The binder covered a mostly helical face of a hemerythrin-like domain-containing protein from Asticcacaulis, a surface on which glutamates and histidines lay beside a patch of nonpolar side chains. All structures and binding effects described here were predicted by computation, and none was measured in a laboratory.

Target sequence: MDIYGYIKKDHRRFEDLMEQVEKARTTAKRLDVFRTLKAELIIHAKAEEQSLYAAMDKATRSKAVEKKLDHTTEEHDEIEGFLKQISAASPSSDQWMIHFGELKHACAHHFEEEEGTLFEKAKGYFDAAQARQLAKDMDALKREMMADA

Starting sequence of the 71-residue minibinder: MIKELKKEFKKYGLEDEFKAKLKIFRKNMRSMVRMAKANGNPKIVKEFYKRATKLFGKLARRSLRNYIKSQ

Modelled complex:
């Protein structure tokens, strides 16, 4: 599996976890799923920055690509901000649901732009073997981050 | 505001990109409305629309701005 399939697989999992949050019938279940989503989103974002984004940053001389990397890193920070707002809100509150909706939209926007434009630009820098190695790198980073908790 | 943003994206040849963004936004809005109703809280639907539309505009406008600056 290459880095593009690896990241897409994570994105589909996050979409599934968000659907489970939406369909949870108890506050306890909703919080349990949300804690999993939050932890995995944070680890995914950091591992992605240290693998695909770092490799692209090292490889590129294009201002357009540099600006795209800054933009997508900024979106990671915004997503983490929404995760914090949700965590700080009372679980049964209007505020919790409203911030969750904002998170869902921010994620959907980020995943769409990443899987489209960012991946298209990344394929200009990496052949198939390099893309497979980046997936291994990201996977190792995620395992290390989970172990360091 | 969505109408104005669609015109701006069309101006740069990005109408299909805007339509894709709008489709995702509308799907997410329907899902959040269902969640609000299922939790016995339909009164927040108006606030969902208000905040979600504002965020959609912010994110779409920023994407367009970054595209223009990268030309």
């Amino acid at each position: 599996m290459d880095i593009y399939g690896y990241i897409k697989k994570d994105h589909r999992r996050f979409e599934d976890l968000m659907e489970q949050v939406e369909k949870a019938r108890t506050t306890a279940k909703r919080l349990d799923v949300f804690r999993t989503l939050k932890a995995e989103l944070i680890i995914h974002a950091k591992a992605e920055e240290q693998s695909l984004y770092a490799a692209m940053d090292k490889a590129t001389r294009s201002k357009a690509v540099e600006k795209k990397l800054d933009h997508t890193t900024e979106e990671h920070d915004e997503i983490e901000g929404f995760l914090k707002q949700i965590s700080a809100a009372s679980p049964s509150s209007d505020q919790w649901m409203i911030h969750f909706g904002e998170l869902k939209h921010a994620c959907a926007h980020h995943f769409e732009e990443e899987e489209g434009t960012l991946f298209e630009k990344a394929k200009g820098y990496f052949d198939a073997a390099q893309a497979r190695q980046l997936a291994k790198d990201m996977d190792a980073l995620k395992r290390e981050m989970m172990a360091d908790a | 505001m969505i109408k104005e943003l669609k015109k701006e994206f069309k101006k740069y040849g990005l109408e299909d990109e805007f339509k894709a963004k709008l489709k995702i936004f509308r799907k997410n809005m329907r899902s959040m409305v269902r969640m609000a109703k299922a939790n016995g809280n339909p009164k927040i639907v108006k606030e969902f629309y208000k905040r979600a539309t504002k965020l959609f505009g912010k994110l779409a406008r920023r994407s367009l701005r970054n595209y223009i600056k990268s030309q």

The binder met this surface with its second and third helices and the loop between them. Its Met32, Met35, Ile44 and Phe48 lay over the nonpolar patch around target Met97, Ile98 and Phe100. Binder Phe25, Leu55, Phe56 and Leu59 covered the area around target His105 and His109, while binder Lys21, Arg51 and Arg62 paired with target glutamates. Each mutant was built on the best design so far and compared with it, beginning with the starting sequence.

The first mutant changed binder asparagine 39 to glutamate, asparagine 41 to tyrosine and phenylalanine 48 to valine. Predicted binding was reduced. Glu39 replaced a hydrogen bond to target Arg30 with a salt bridge, but Tyr41, in the loop, gave up the hydrogen bond to target Asp94 and rested against Met97 instead. Val48 still reached target Met97 and Ile98. The lost polar anchor may have outweighed the new charge pair, although the three effects could not be separated.

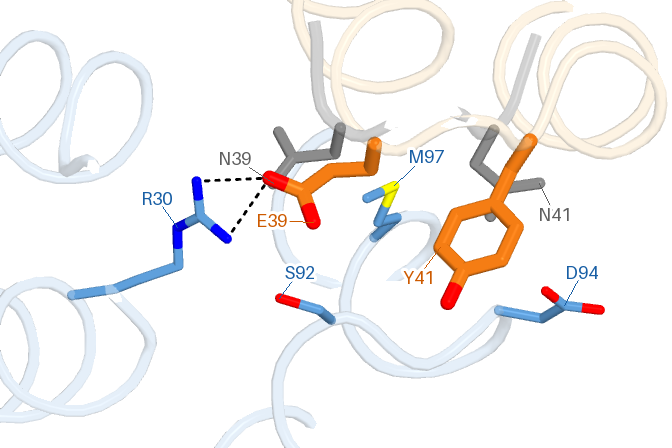
Asparagine 39 to glutamate and asparagine 41 to tyrosine near target Arg30, Asp94 and Met97, with old side chains in gray, new ones in orange and target residues in blue. Only one of the repeated predictions is pictured each time, with dashes for its possible hydrogen bonds; only those that persist from model to model count as bonds in the text.

Changing asparagine 41 to glutamine and leucine 55 to tyrosine also ranked worse. Gln41 kept the bond to target Asp94 and added one to the backbone of Ser93. Tyr55, on the third helix, hydrogen-bonded to target Glu78 but left Glu102. Further along that helix, binder Arg62 lost its salt bridge to target Glu74 and binder Ser63 its bond to His109, suggesting that the larger ring disturbed the helix's seating.

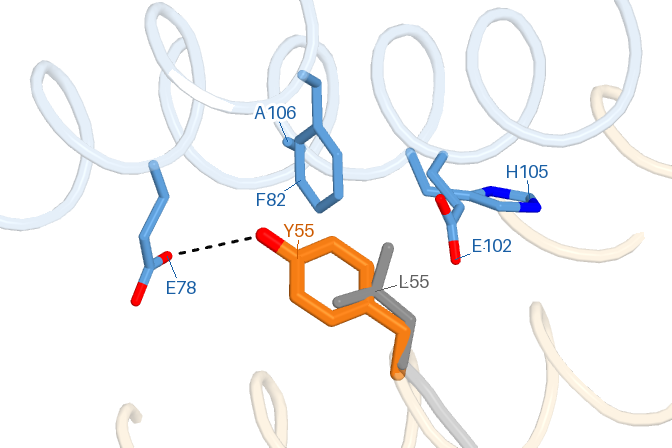
Leucine 55 to tyrosine, with target Glu78, Phe82, Glu102 and His105.

With asparagine 28 to histidine, arginine 51 to methionine and leucine 59 to phenylalanine, the modelled interface deteriorated sharply. His28 and Phe59 each touched more of the target than their predecessors. Met51, however, could not keep the arginine's salt bridge to target Glu102, and binder Leu55 came away from target Phe82 and His105. Extra bulk seemed a poor trade for the charge pair and the original packing.

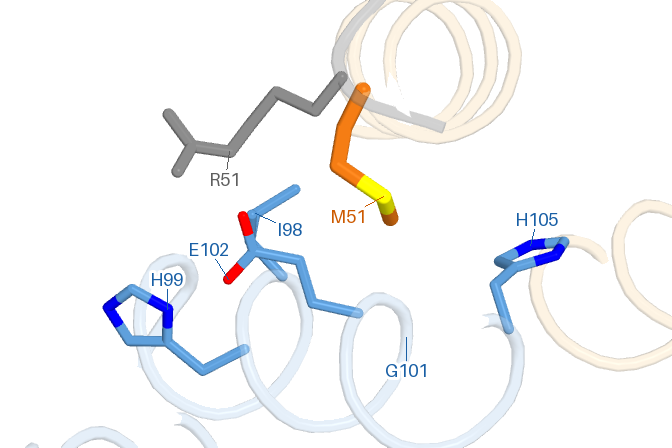
Arginine 51 to methionine, with target Ile98, Gly101 and Glu102.

Arginine 62 to alanine together with serine 63 to histidine was predicted to be strongly deleterious. The arginine had lain against target His71 and bridged to Glu74 and Glu78, whereas alanine scarcely reached His71. His63 retained the serine's hydrogen bond to target Glu113 but not the one to His109. This end of the third helix thus lost both packing and polar contacts, a plausible cause.

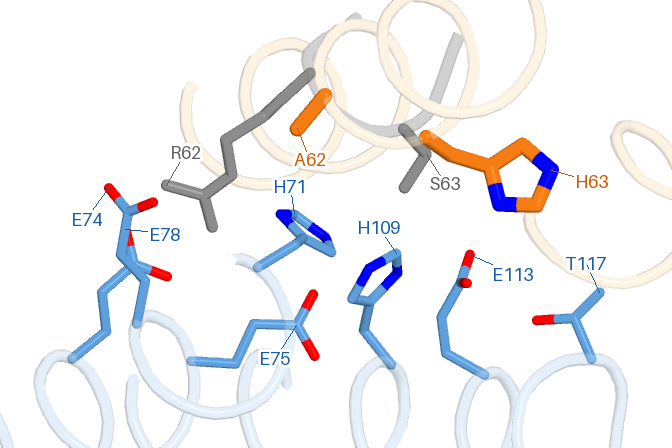
Arginine 62 to alanine and serine 63 to histidine, with target His71, Glu74, Glu78, His109 and Glu113.

A mutant carrying asparagine 41 to threonine, leucine 59 to arginine and arginine 62 to serine was predicted to bind much more weakly. Arg59 formed salt bridges with target Glu75 and Glu78 and hydrogen bonds to His109 and the Ala106 backbone. Meanwhile, Ser62 offered only a hydrogen bond to target His71, and Thr41 lost the bond to Asp94. Those losses, or the cost of fitting a charged group into a leucine's place, may have exceeded the gains.

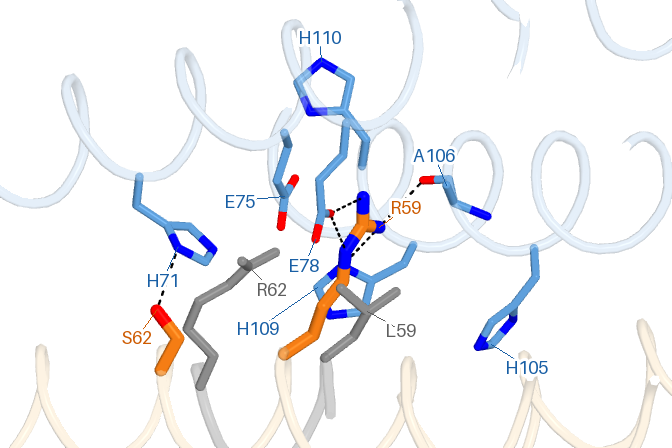
Leucine 59 to arginine and arginine 62 to serine, with target His71, Glu75, Glu78 and His109.

Serine 31 to tyrosine, glutamate 47 to aspartate and phenylalanine 48 to methionine together ranked far worse. On the second helix, the small hydroxyl side chain of Ser31 had hydrogen-bonded to target Glu22 and Lys104; tyrosine merely leaned on them. Asp47 and Met48 made only glancing contact with the target's nonpolar patch. Polar bonding and packing declined together, so no single substitution could be blamed.

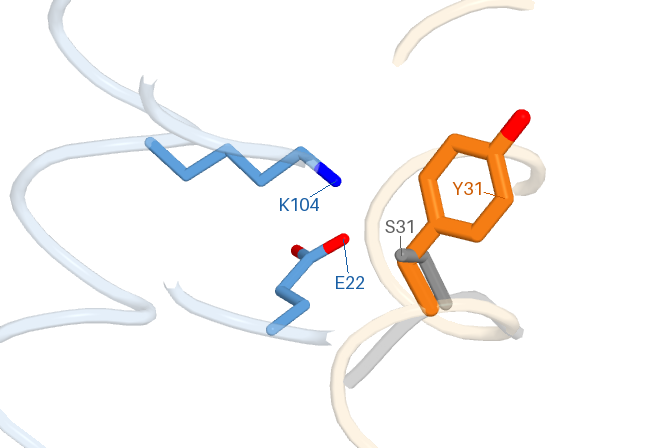
Serine 31 to tyrosine, with target Glu22 and Lys104.

The combination of asparagine 39 to aspartate and arginine 62 to leucine left predicted binding essentially unchanged, and it was not kept. Asp39 formed a salt bridge with target Arg30 and stayed against Met97. Leu62 gave up the arginine's salt bridges but, unlike alanine or serine, preserved the packing on target His71. Either the new charge pair compensated, or covering His71 was a substantial part of the arginine's contribution.

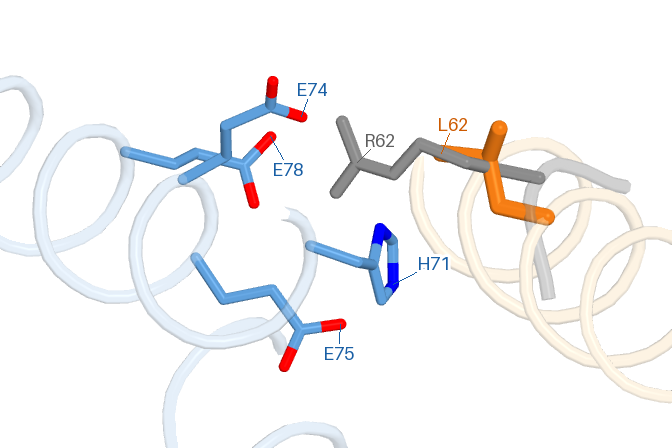
Arginine 62 to leucine, with target His71, Glu74, Glu75 and Glu78.

Predicted binding was greatly reduced by leucine 55 to phenylalanine with phenylalanine 56 to proline. Phe55 kept the leucine's partners and added target Ala106, and Pro56 still touched His105, so the contacts did not explain the result. Proline lacks the backbone hydrogen needed for helical bonding and may have strained the third helix.

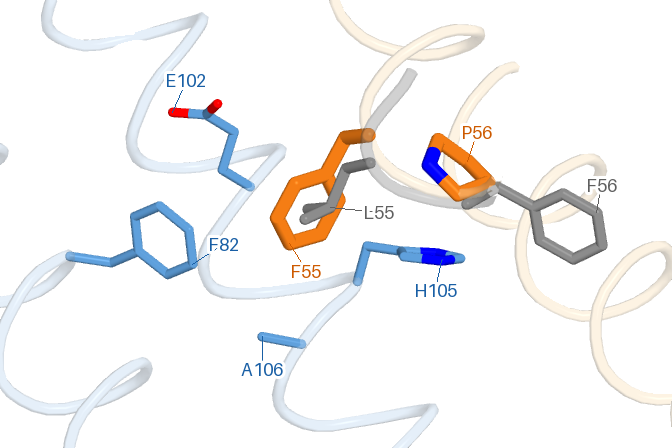
Leucine 55 to phenylalanine and phenylalanine 56 to proline, with target Phe82, His105 and Ala106.

The modelled interface deteriorated with asparagine 39 to phenylalanine, isoleucine 44 to asparagine and leucine 59 to histidine. Phe39 lay against target Arg30 without the former hydrogen bond. Asn44 and His59 gained hydrogen bonds to target Asp94 and Glu78, respectively, but both put polar groups where aliphatic ones had packed. Shedding water from such groups may have cost more than the new bonds returned.

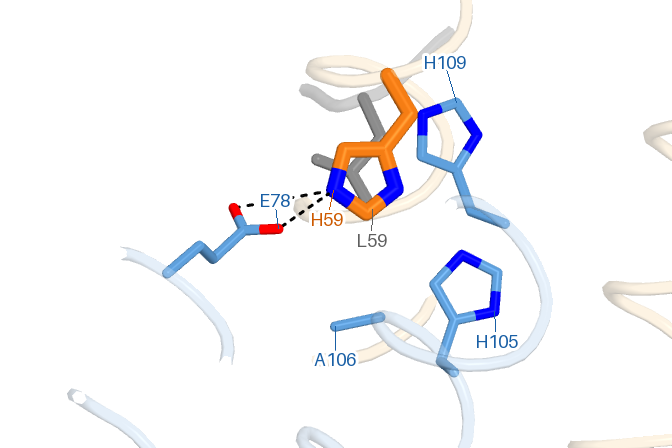
Leucine 59 to histidine, with target Glu78 and His109.

Phenylalanine 25 to tryptophan with arginine 62 to tyrosine was predicted to be deleterious. Trp25 remained on target His105, while binder Leu55 and Phe56 lost contact with it and binder Asn28 and Ala52 gained contact. Tyr62 covered target His71 without salt bridges. Leucine had done the same in a neutral mutant, but here there was no new charge pair elsewhere, and the bulkier rings may have fitted less well.

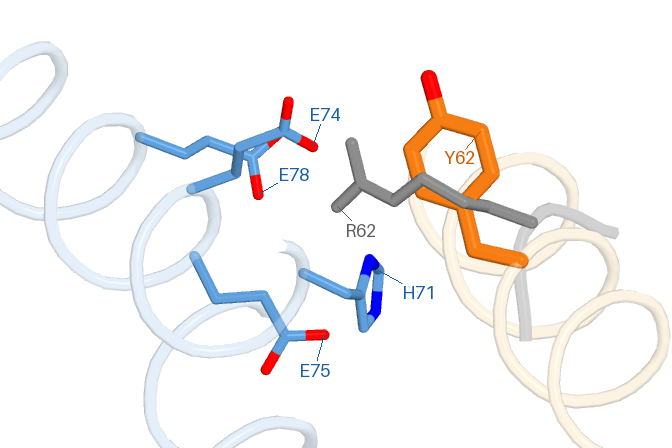
Arginine 62 to tyrosine, with target His71, Glu74 and Glu78.

Next came alanine 20 to lysine, methionine 32 to glutamine and lysine 58 to arginine, and predicted binding was improved. Ala20 had made no lasting contact, whereas Lys20 formed a salt bridge with target Glu112. Lys58 had only grazed target Glu78, and Arg58 paired with it. Gln32 left target Phe100 but stayed on Gly101 and hydrogen-bonded to His105. Around that histidine, binder Met29 and Ala52 replaced Leu55 and Phe56 as packing partners. Added positive charge probably suited the acidic surface, though the credit belonged to the set. All three substitutions were carried forward into the new best design so far.

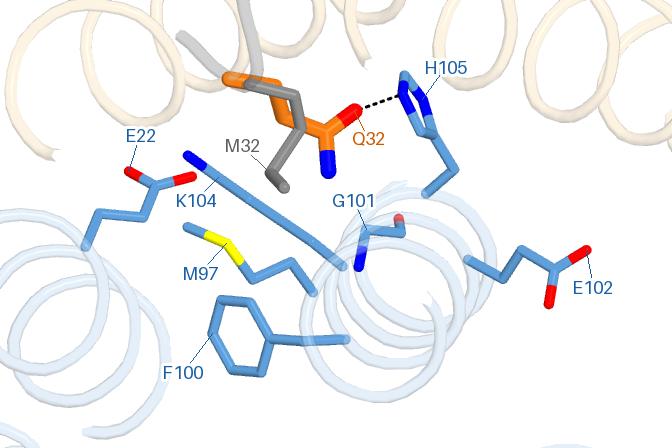
Methionine 32 to glutamine, with target Phe100, Gly101 and His105.

On that background, asparagine 41 to lysine with phenylalanine 48 to methionine was predicted to bind more tightly. Lys41 turned the hydrogen bond to target Asp94 into a salt bridge, bonded to the Ser92 backbone and packed against Met97. Its long, positively tipped chain could serve both the acid and the nonpolar patch, which tyrosine, glutamine and threonine had not done. Met48 again touched the target only lightly, but binder Ile44 gained target Ile98 and binder Gln32 bonded to the Gly101 backbone. Lysine seemed the likelier contributor, although it was not tested alone. Both substitutions joined the best design so far.

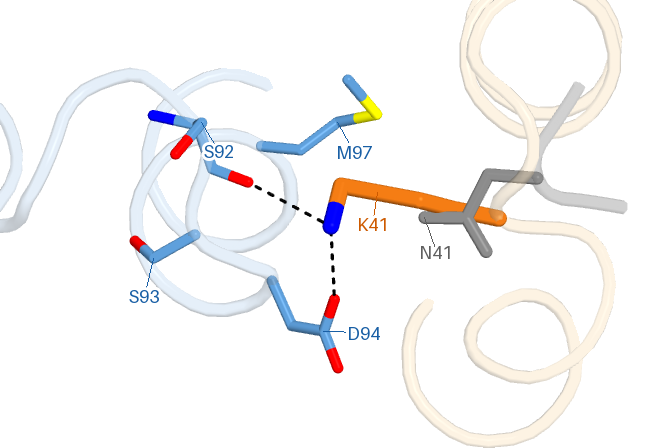
Asparagine 41 to lysine, with target Ser92, Asp94 and Met97.

Serine 63 to aspartate with asparagine 66 to leucine was predicted to be neutral and was set aside. Asp63 hydrogen-bonded to target His71 and His109 but placed a negative charge near Glu75 and Glu113. Leu66 exchanged a hydrogen bond to target His71 for broader packing across Lys67, Lys68 and His71. Gains and penalties appeared to cancel.

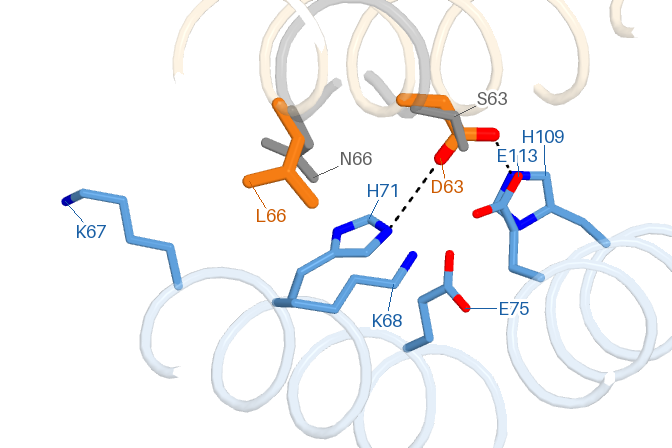
Serine 63 to aspartate and asparagine 66 to leucine, with target Lys67, His71, Glu75, His109 and Glu113.

A mutant with methionine 35 to phenylalanine, lysine 50 to isoleucine and lysine 69 to glutamate ranked about level with the best design so far and did not replace it. Phe35 added target Arg30 and Phe100 to the methionine's partners, Glu22 and Met97. Glu69 gained a salt bridge with target Lys67, and position 50 stayed off the interface. Binder Gln32 lost its bond to the target Gly101 backbone and its packing on His105, perhaps offsetting the additions.

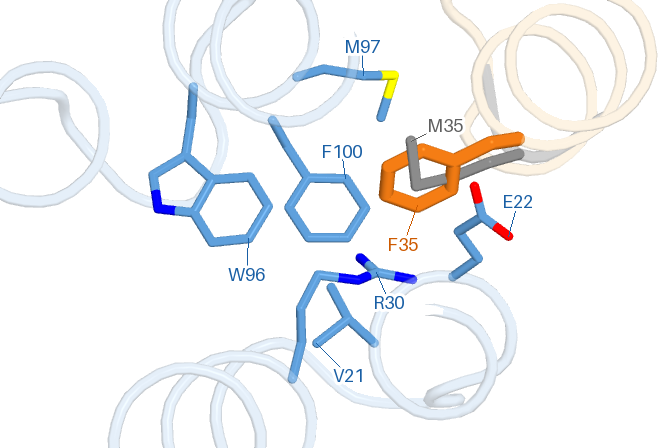
Methionine 35 to phenylalanine, with target Glu22, Arg30, Met97 and Phe100.

For serine 31 to valine, methionine 35 to histidine and leucine 55 to lysine, predicted binding was markedly reduced. Valine had no hydroxyl with which to bond to target Glu22 and Lys104. His35 kept the methionine's partners but brought a polar ring against target Met97. Lys55 gained a salt bridge with target Glu78, yet left Glu102 and placed a charged residue beside Phe82. Each substitution plausibly mismatched the polarity of its site.

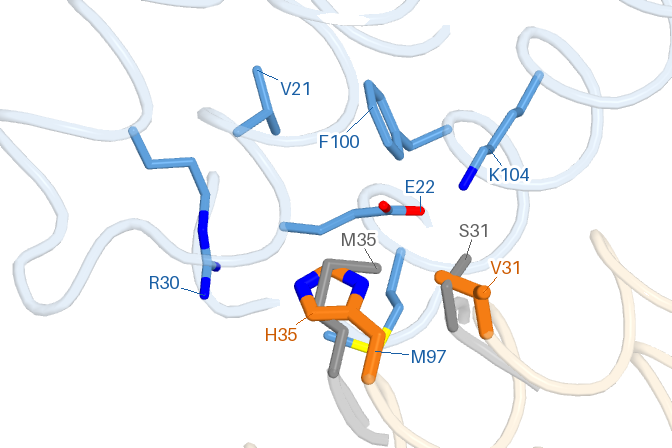
Methionine 35 to histidine and serine 31 to valine, with target Glu22, Met97 and Lys104.

Combining methionine 35 to phenylalanine, serine 63 to aspartate and asparagine 66 to leucine left predicted binding about the same, and the mutant was not adopted. Phe35 again reached target Arg30 and Phe100, Asp63 again bonded to the histidines while sitting near glutamates, and Leu66 touched only His71. Binder Ile44 lost target Ile98. Since the substitutions at 63 and 66 had been neutral as a pair, the phenylalanine apparently added little despite its wider contact.

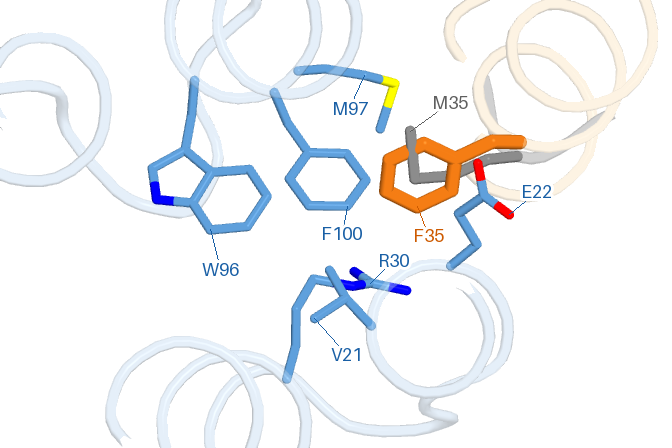
Methionine 35 to phenylalanine, with target Glu22, Arg30, Met97 and Phe100.

The best design overall carried Lys20, Gln32, Lys41, Met48 and Arg58. It ranked far better than the starting design, and its interface was predicted with confidence. In this model Lys20 packed against target Glu112, with the salt bridge there supplied by binder Lys21.

Final sequence: MIKELKKEFKKYGLEDEFKKKLKIFRKNMRSQVRMAKANGKPKIVKEMYKRATKLFGRLARRSLRNYIKSQ

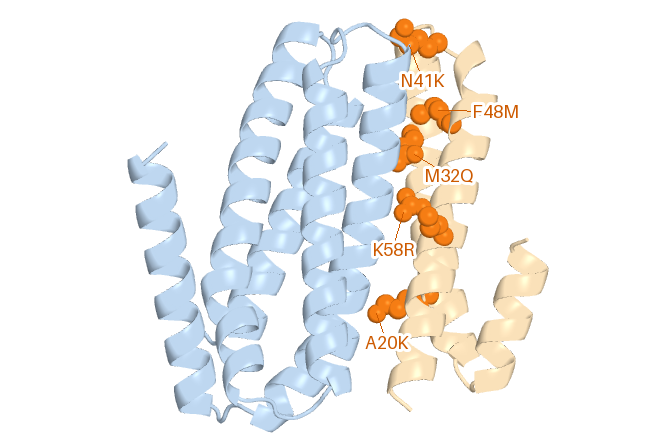
The whole final complex, with the target in pale blue, the binder in pale orange and the side chains that differ from the start as orange spheres.

Taken together, the predictions favored long, positively charged binder side chains facing the target's acids: Lys20 and Lys21 near Glu112 and Glu113, Lys41 at Asp94, Arg51 at Glu102, and Arg58 and Arg62 near Glu78. Position 62 appeared also to need enough length to cover target His71. Polar groups suited binder position 31, with serine between target Glu22 and Lys104; position 32, with glutamine at Gly101 and His105; position 39, with asparagine or aspartate at Arg30; and position 63, with serine at His109 and Glu113. Nonpolar side chains were favored at binder positions 35 and 44 over the target's Met97 patch, and leucines at 55 and 59 against target Phe82 and His109.

The predictions disfavored mutants that replaced either leucine with an aromatic or charged residue, removed the hydrogen bonds at 31, shortened 62 to alanine or serine, or put proline into the third helix, even when new contacts appeared. Because substitutions came in groups, these preferences remained inferences about each position.